# Nanobody substitutions against a putative nickel-responsive regulator

The target is a putative nickel-responsive regulator from Candidatus Woesearchaeota, possibly a single domain of it.

Target: MEKITRKSIAFGKKELPQFDRMIAKRGYKNRSEAVRDLVRDSLVKEKTEDPKSKMMATLTIVYNHHDHDVQHNLTHIQHHHPGLIISAMHTHMNKDDCMEVIVLRGKVRDIKSLGEMMIAAKGVRHGKLVLTGN

Starting nanobody, numbered sequentially: QVQLVESGGGVVQAGGSLRLSCAASGSNFKDKSMAWYRQAPGNVRRLVAAISSSKGLTNYEDSVRGRFTISRDNAENTVSLQMNSLKPEDTAIYYCNVLPPEYSRDATGDSWGQGTQVTVSS

Predicted structure:
Amino acid sequence: MEKITRKSIAFGKKELPQFDRMIAKRGYKNRSEAVRDLVRDSLVKEKTEDPKSKMMATLTIVYNHHDHDVQHNLTHIQHHHPGLIISAMHTHMNKDDCMEVIVLRGKVRDIKSLGEMMIAAKGVRHGKLVLTGN
Amino acid sequence: QVQLVESGGGVVQAGGSLRLSCAASGSNFKDKSMAWYRQAPGNVRRLVAAISSSKGLTNYEDSVRGRFTISRDNAENTVSLQMNSLKPEDTAIYYCNVLPPEYSRDATGDSWGQGTQVTVSS
């Protein structure tokens, strides 16, 4: 169990019932658990705004495997950003489409810029980049 | 919010060249991937070329690959599109924007410039 400290927080009267219903719907045991997650998520988000911060991320893309731009972009990243791609998992979804989950580690600037380019590559039907803490 | 001004369009004969420019203002231009889009009459706005903020990764639509070159100048906060060997089917309004981090290739958001018209006569 990680070390915790206890503090009081004031809520607006109109907000509190809405918050309580939301956290119950999401399966939280209590307000403290939910607030700690919100704080952690906000701190991670703040770090994602610093282009020099080191973070990890997942990039999920769904793409037509007959288009070669995805593989060309991956090769470029491996040559010019060594160590940025930690691992990749490739799965066929159907006869034309593949899903690839790529784990990235490095500077936020590189992760965001190169992830956005991967999502925009020809043949990609959609994709999502999720940054997270170390 | 990034604000963008496109320029450099015009009328050229097939086989000619144009260089489009996009002046960007706002914070963090250097950290954003940038793109050129085009919209022909009656069609949706489609990605033409994109450039990463880092180390020269570029993507191109197949119909322009080898003819168009996207570049950026972070000191001047500009993105350029050199268009060579122009064809009548390249006729469109050209727009620049940031690449979205979203599920689709379509640009999102309300923030588009006026664009710059490119007309290629046969």

All complexes are modeled, and the binding outcomes drawn from them are predictions rather than measurements.

## Ser54Tyr

If Ser54Tyr is engineered into CDR2, the target is predicted to find the binder a much looser partner. In the parent, here the starting design, Ser54 hydrogen-bonds to target Asp110. The variant cannot be placed reliably, but a large ring plausibly cannot fit where the small hydroxyl does.

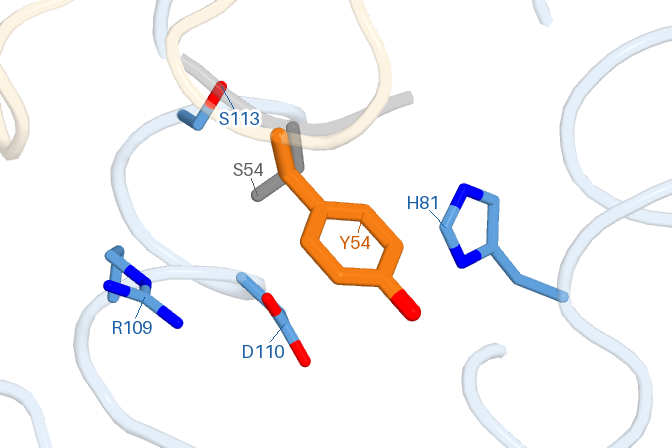
Ser54Tyr near target His81, Arg109, Asp110 and Ser113, with the old side chain gray, the new one orange and target residues blue. In every panel, a dashed line is a polar contact in that particular model; the text follows the consensus of the predictions, so the two can differ.

## Tyr103Arg

With Tyr103Arg in CDR3, predicted affinity falls far below the parent's. Tyr103 rests against target Lys128, so arginine may introduce charge repulsion, although the variant's binding mode is uncertain.

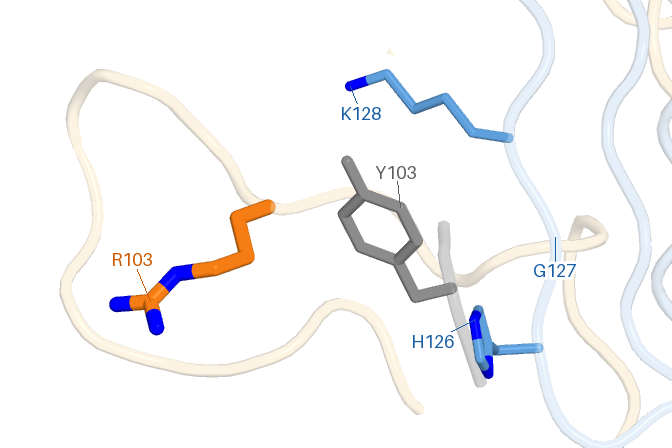
Tyr103Arg laid onto the parent's pose, near target His126, Gly127 and Lys128.

## Leu99Glu

Versus the parent, Leu99Glu is predicted to bind far worse. CDR3 Leu99 lies against target Glu116, Met117 and Ala120. No dependable complex emerges, but a carboxylate would be poorly suited to two nonpolar neighbors and another acid.

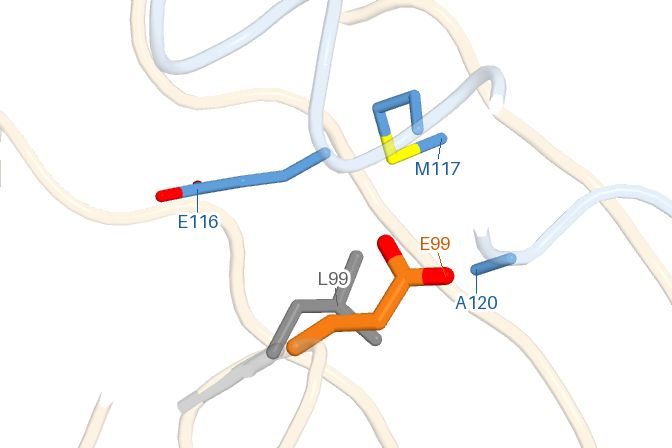
Leu99Glu laid onto the parent's pose, near target Glu116, Met117 and Ala120.

## Leu57Arg, Thr58Ile and Tyr103Phe

Together, Leu57Arg, Thr58Ile and Tyr103Phe are expected to make a much looser partner, with no well-defined pose. In CDR2, Leu57 sits among target Asn73, His76, Leu114 and Met117, while Thr58 only grazes Met117. Tyr103 meets target Lys128. Burying a charge at 57 is a plausible cause, but the substitutions are not separated here.

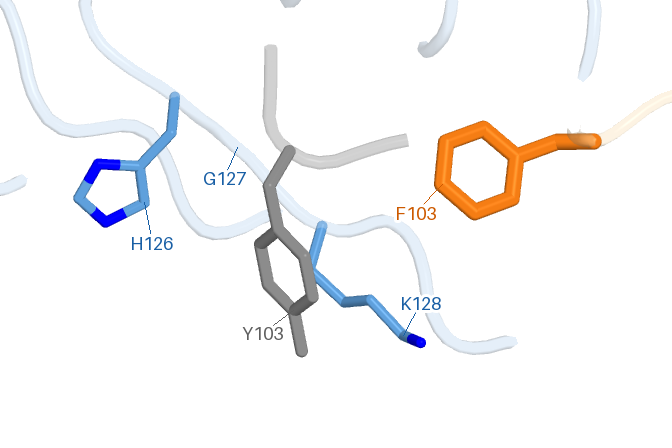
Tyr103Phe laid onto the parent's pose, near target His126, Gly127 and Lys128.

## Ser52Thr

The Ser52Thr variant has sharply lower computed affinity than the parent. CDR2 Ser52 contacts target Met117. Its replacement gives no trustworthy pose, which suggests that even one extra methyl group may crowd this spot.

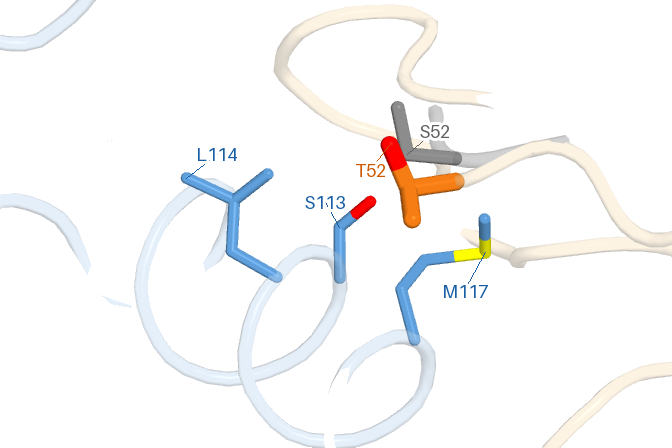
Ser52Thr laid onto the parent's pose, near target Ser113, Leu114 and Met117.

## Leu57Ile

Against the parent, Leu57Ile is modeled to bind far worse, and its placement is unresolved. Isoleucine keeps the size and hydrophobicity of Leu57 but branches nearer the backbone. The site between target Asn73, His76, Leu114 and Met117 therefore appears to select for shape.

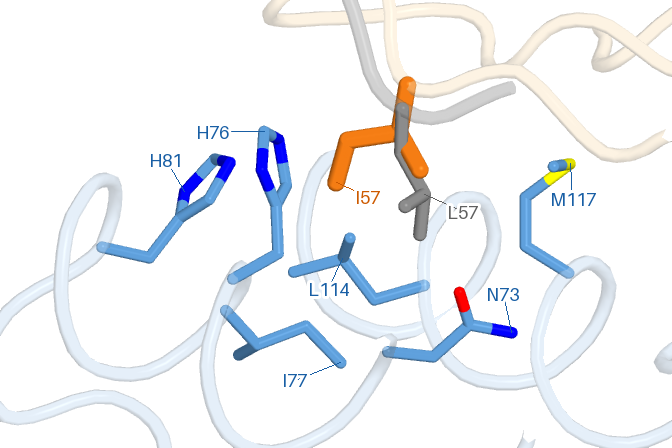
Leu57Ile near target Asn73, His76, Ile77, His81, Leu114 and Met117.

## Asn59Val

If the binder carries Asn59Val, its predicted hold on the target is much weaker. CDR2 Asn59 lies against target Met117 and hydrogen-bonds to both that residue's backbone and target Asn73. Valine's side chain can make neither bond, a likely explanation, though its own contacts cannot be established.

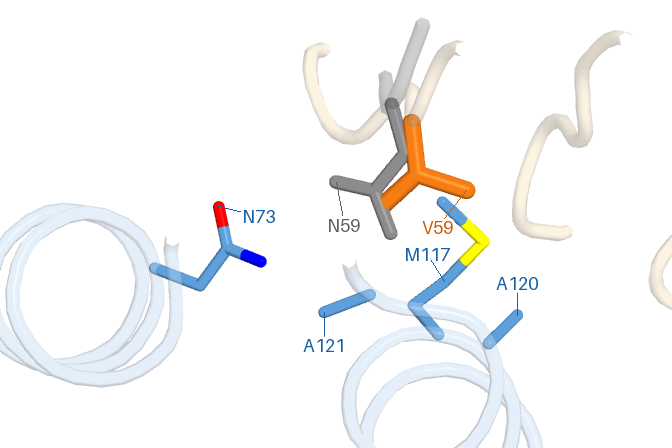
Asn59Val near target Asn73, Met117, Ala120 and Ala121.

## Arg105Val

With Arg105Val in CDR3, expected affinity drops steeply, and no reliable complex forms in the model. Arg105 reaches target Ala120, which the shorter valine may miss. That single contact hardly explains so large a loss.

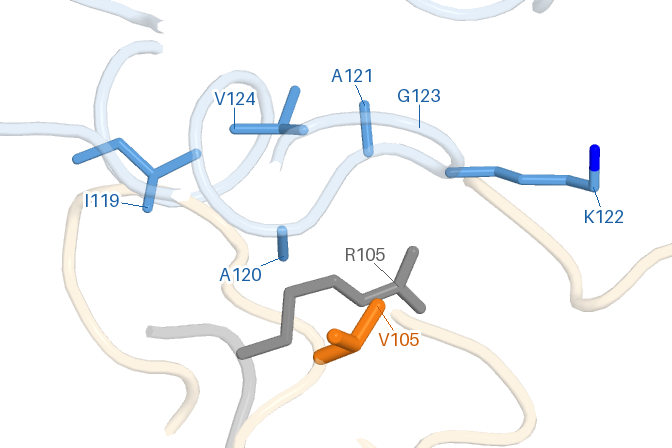
Arg105Val laid onto the parent's pose, near target residues Ile119 through Val124.

## Leu57Phe

Versus the parent, Leu57Phe is predicted to bind far worse. The new pose is uncertain, but a broad, rigid ring probably fits poorly where leucine nestles against target His76, Leu114 and Met117.

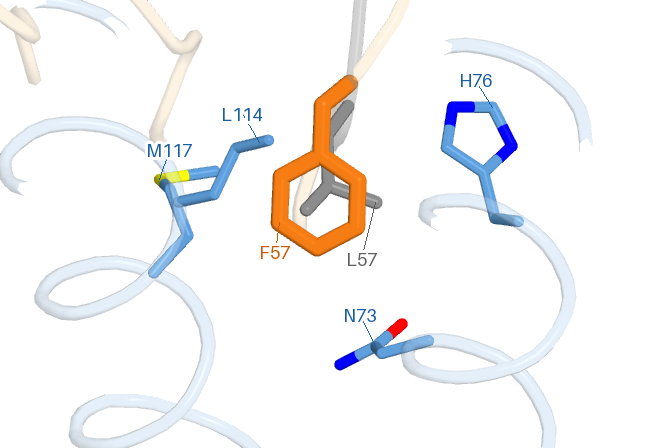
Leu57Phe near target Asn73, His76, Leu114 and Met117.

## Lys55Leu

If Lys55Leu is introduced into CDR2, the target is predicted to find the binder a tighter partner. Lys55 lies along target His80 and His81 and hydrogen-bonds to the His80 backbone. Leu55 instead settles among target Ile77, His81, Leu84, Asp110, Ser113 and Leu114. Its backbone keeps a hydrogen bond to His76 and adds one to His81.

Binder Ser54 also gains contact with target Arg109 and hydrogen bonds to Ser113, while binder Ser33 loses its bonds to Ser113. The gain probably comes from filling a partly hydrophobic pocket that lysine leaves unused. This design becomes the parent.

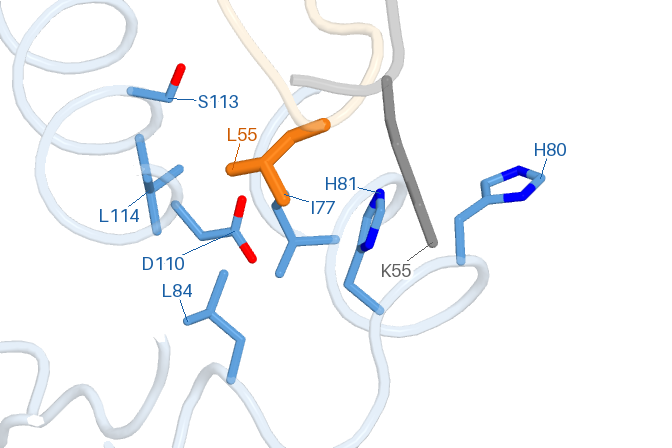
Lys55Leu near target Ile77, His80, His81, Leu84, Asp110, Ser113 and Leu114.

## Leu55Arg

The Leu55Arg variant has far lower predicted affinity than the new parent. Arginine gives up all of leucine's pocket contacts for a hydrogen bond to target His80. Binder Ser33 regains its bonds to target Ser113, and binder Glu102 forms a salt bridge with target Lys128, but these apparently cannot offset the vacated pocket. Leu55 stays.

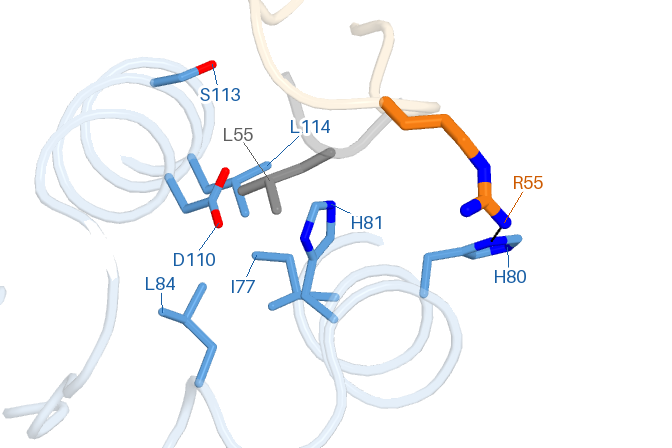
Leu55Arg near target Ile77, His80, His81, Leu84, Asp110, Ser113 and Leu114.

## Gly56Lys

Compared with the parent, Gly56Lys is expected to bind about equally well. Both residues only brush target His76, so this CDR2 position seems to have room to spare. Binder Leu55 loses its backbone bond to target His81 at no evident cost. The parent keeps Gly56.

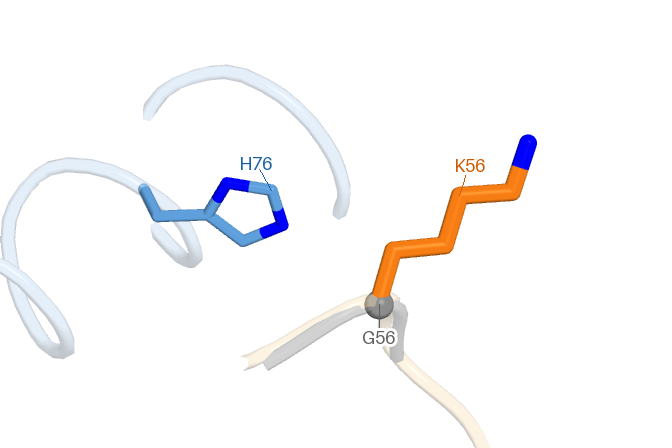
Gly56Lys near target His76.

## Leu57Tyr

Engineering in Leu57Tyr is predicted to give a much looser partner. Tyrosine retains leucine's contacts with target His76, Ile77 and Met117 but loses Asn73 and Leu114. Binder Leu55 also loses contact with Ile77 and Leu114, along with its backbone bond to His76. As with the other replacements at 57, poor shape fit is the likely problem, and here it disturbs the adjacent pocket.

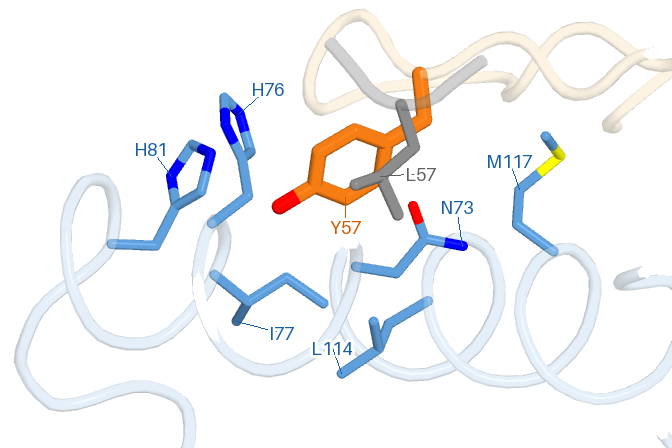
Leu57Tyr near target Asn73, His76, Ile77, His81, Leu114 and Met117.

## Gly56Asp, Pro101Leu and Tyr103Thr

With Gly56Asp, Pro101Leu and Tyr103Thr, computed affinity rises above the parent's. In CDR3, Pro101 scarcely reaches target Glu116, whereas Leu101 lies against Lys112, Glu116 and Leu129 and makes a backbone-to-backbone hydrogen bond with Leu129, a strand residue. Asp56, like glycine, only skims target His76. Tyr103 has no persistent contact in this parent, and Thr103 lightly touches target Ile119 and Gly127.

Binder Glu102 gains a salt bridge with target Lys128 and binder Ser33 a backbone bond to Glu116, while binder Leu57 loses contact with Leu114. Leucine offers a longer nonpolar side chain and the backbone NH that proline lacks, but its contribution is not isolated. All three substitutions are carried forward.

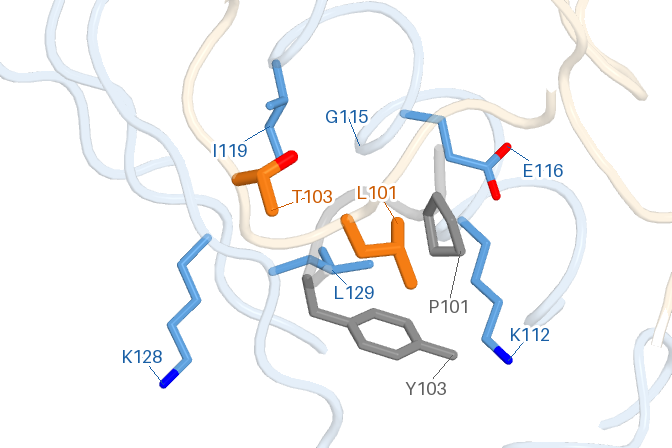
Pro101Leu and Tyr103Thr near target Lys112, Gly115, Glu116, Ile119, Lys128 and Leu129.

## Leu55Tyr

Versus the parent, Leu55Tyr is predicted to bind far worse. Tyrosine still meets target Ile77, His81, Leu84 and Asp110, but loses Ser113, Leu114 and both backbone hydrogen bonds. Binder Ser54 also parts from target Arg109. The ring seems too bulky to seat as leucine does.

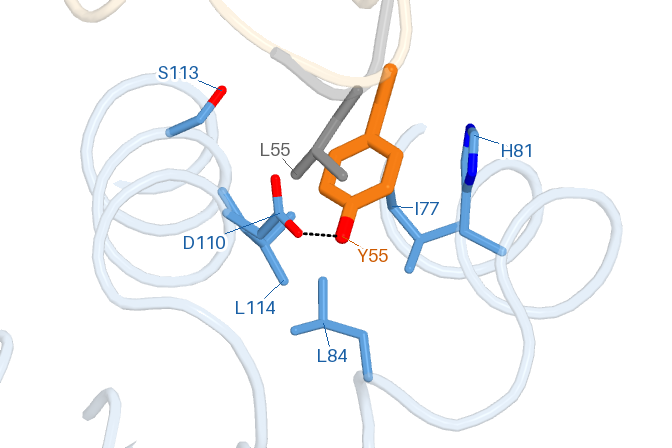
Leu55Tyr near target Ile77, His81, Leu84, Asp110, Ser113 and Leu114.

## Pro100Ser

If Pro100Ser is built into CDR3, the target is expected to find the binder a tighter partner. Pro100 grazes target Glu116 and Ile119, and serine grazes only Glu116, so direct contacts do not explain the gain.

Elsewhere, binder Asp56 gains a backbone bond to target His76, Leu57 recovers contact with Leu114, and Leu101 reaches Gly115. The Glu102 salt bridge and the Ser33 backbone bond are lost. Removing proline's constraint may let the loops settle more favorably. This design becomes the parent.

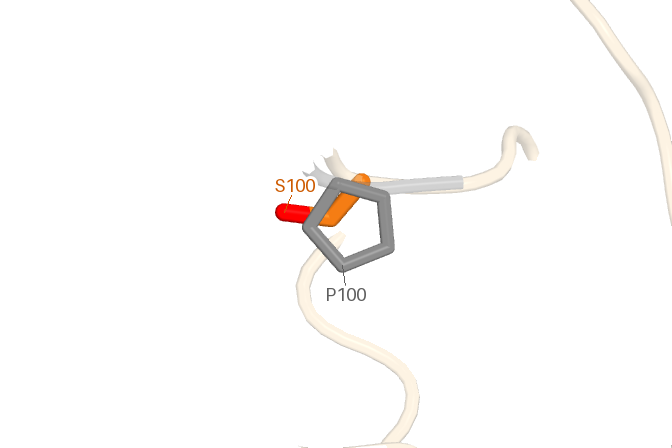
Pro100Ser, with no target residue close enough to be drawn.

## Thr58Ile

The Thr58Ile variant roughly matches the parent in predicted affinity. Threonine brushes target Asn73 and Met117, and isoleucine brushes His72 and Met117. Small changes nearby seem to cancel: binder Asn59, for example, gains contact with target Asp69 but loses its bond to the Met117 backbone. This tolerance suggests Thr58Ile was not the main liability in the earlier combination, though the parent differs. Thr58 stays.

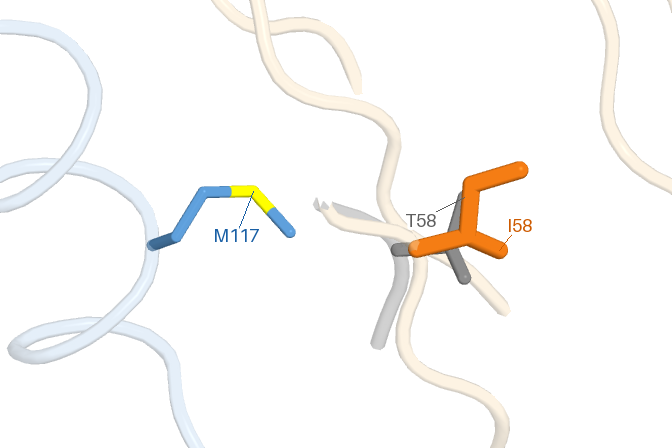
Thr58Ile near target Met117.

## Leu99Ala, Leu101Met and Thr103Trp

Against the parent, the combination of Leu99Ala, Leu101Met and Thr103Trp is modeled to bind worse. Leu99 rests on target Glu116 and Ala120, whereas alanine only just reaches Glu116. Met101 preserves leucine's contacts with target Gly115, Glu116 and Leu129. Trp103 makes no lasting contact, where threonine skims target Ile119. Lost packing at 99 is a plausible but unproven cause, and none of the three is kept.

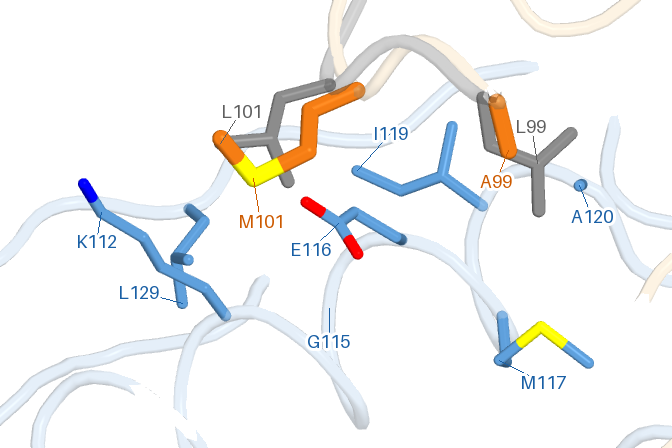
Leu101Met and Leu99Ala near target Lys112, Gly115, Glu116, Met117, Ile119, Ala120 and Leu129.

## Final design

The best design carries Lys55Leu, Gly56Asp, Pro100Ser, Pro101Leu and Tyr103Thr. It is predicted to bind far better than the starting nanobody, through a confidently modeled interface.

Final sequence: QVQLVESGGGVVQAGGSLRLSCAASGSNFKDKSMAWYRQAPGNVRRLVAAISSSLDLTNYEDSVRGRFTISRDNAENTVSLQMNSLKPEDTAIYYCNVLSLETSRDATGDSWGQGTQVTVSS

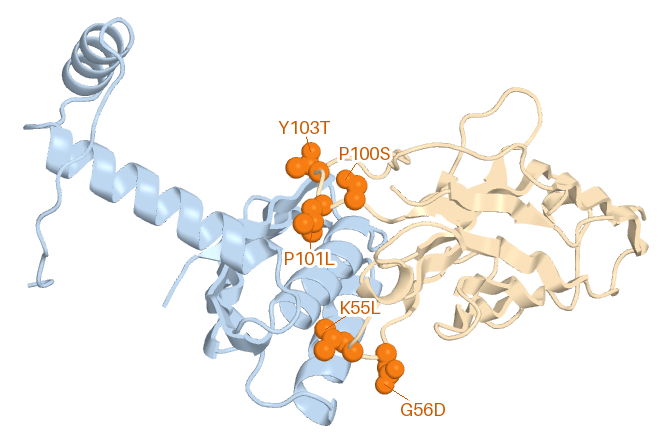
The final complex, with the target pale blue, the binder pale orange and side chains that differ from the start as orange spheres.

## What the predictions favor

CDR2 carries most of the interface, against the target helices bearing His76 and Met117. The predictions favor leucine at binder position 55, in the pocket lined by target Ile77, Leu84 and Leu114, and at 57, against His76 and Met117. Around them, they favor small serines at 52 and 54 and a hydrogen-bonding asparagine at 59. Positions 56 and 58 are more permissive. Framework Asp62 and Arg65 form salt bridges with target Lys122 and Asp69, but their importance is untested.

In CDR3, the predictions favor leucine at 99 and arginine at 105, both against target Ala120, and serine over proline at 100. A sizable nonpolar residue at 101 reaches target Leu129, although the evidence for it comes only from combined substitutions.

The changes to avoid are long cationic side chains at 55, aromatic rings at 54, 55 or 57, branching close to the backbone at 52 or 57, an acid at 99, arginine at 103, and valine at 59 or 105.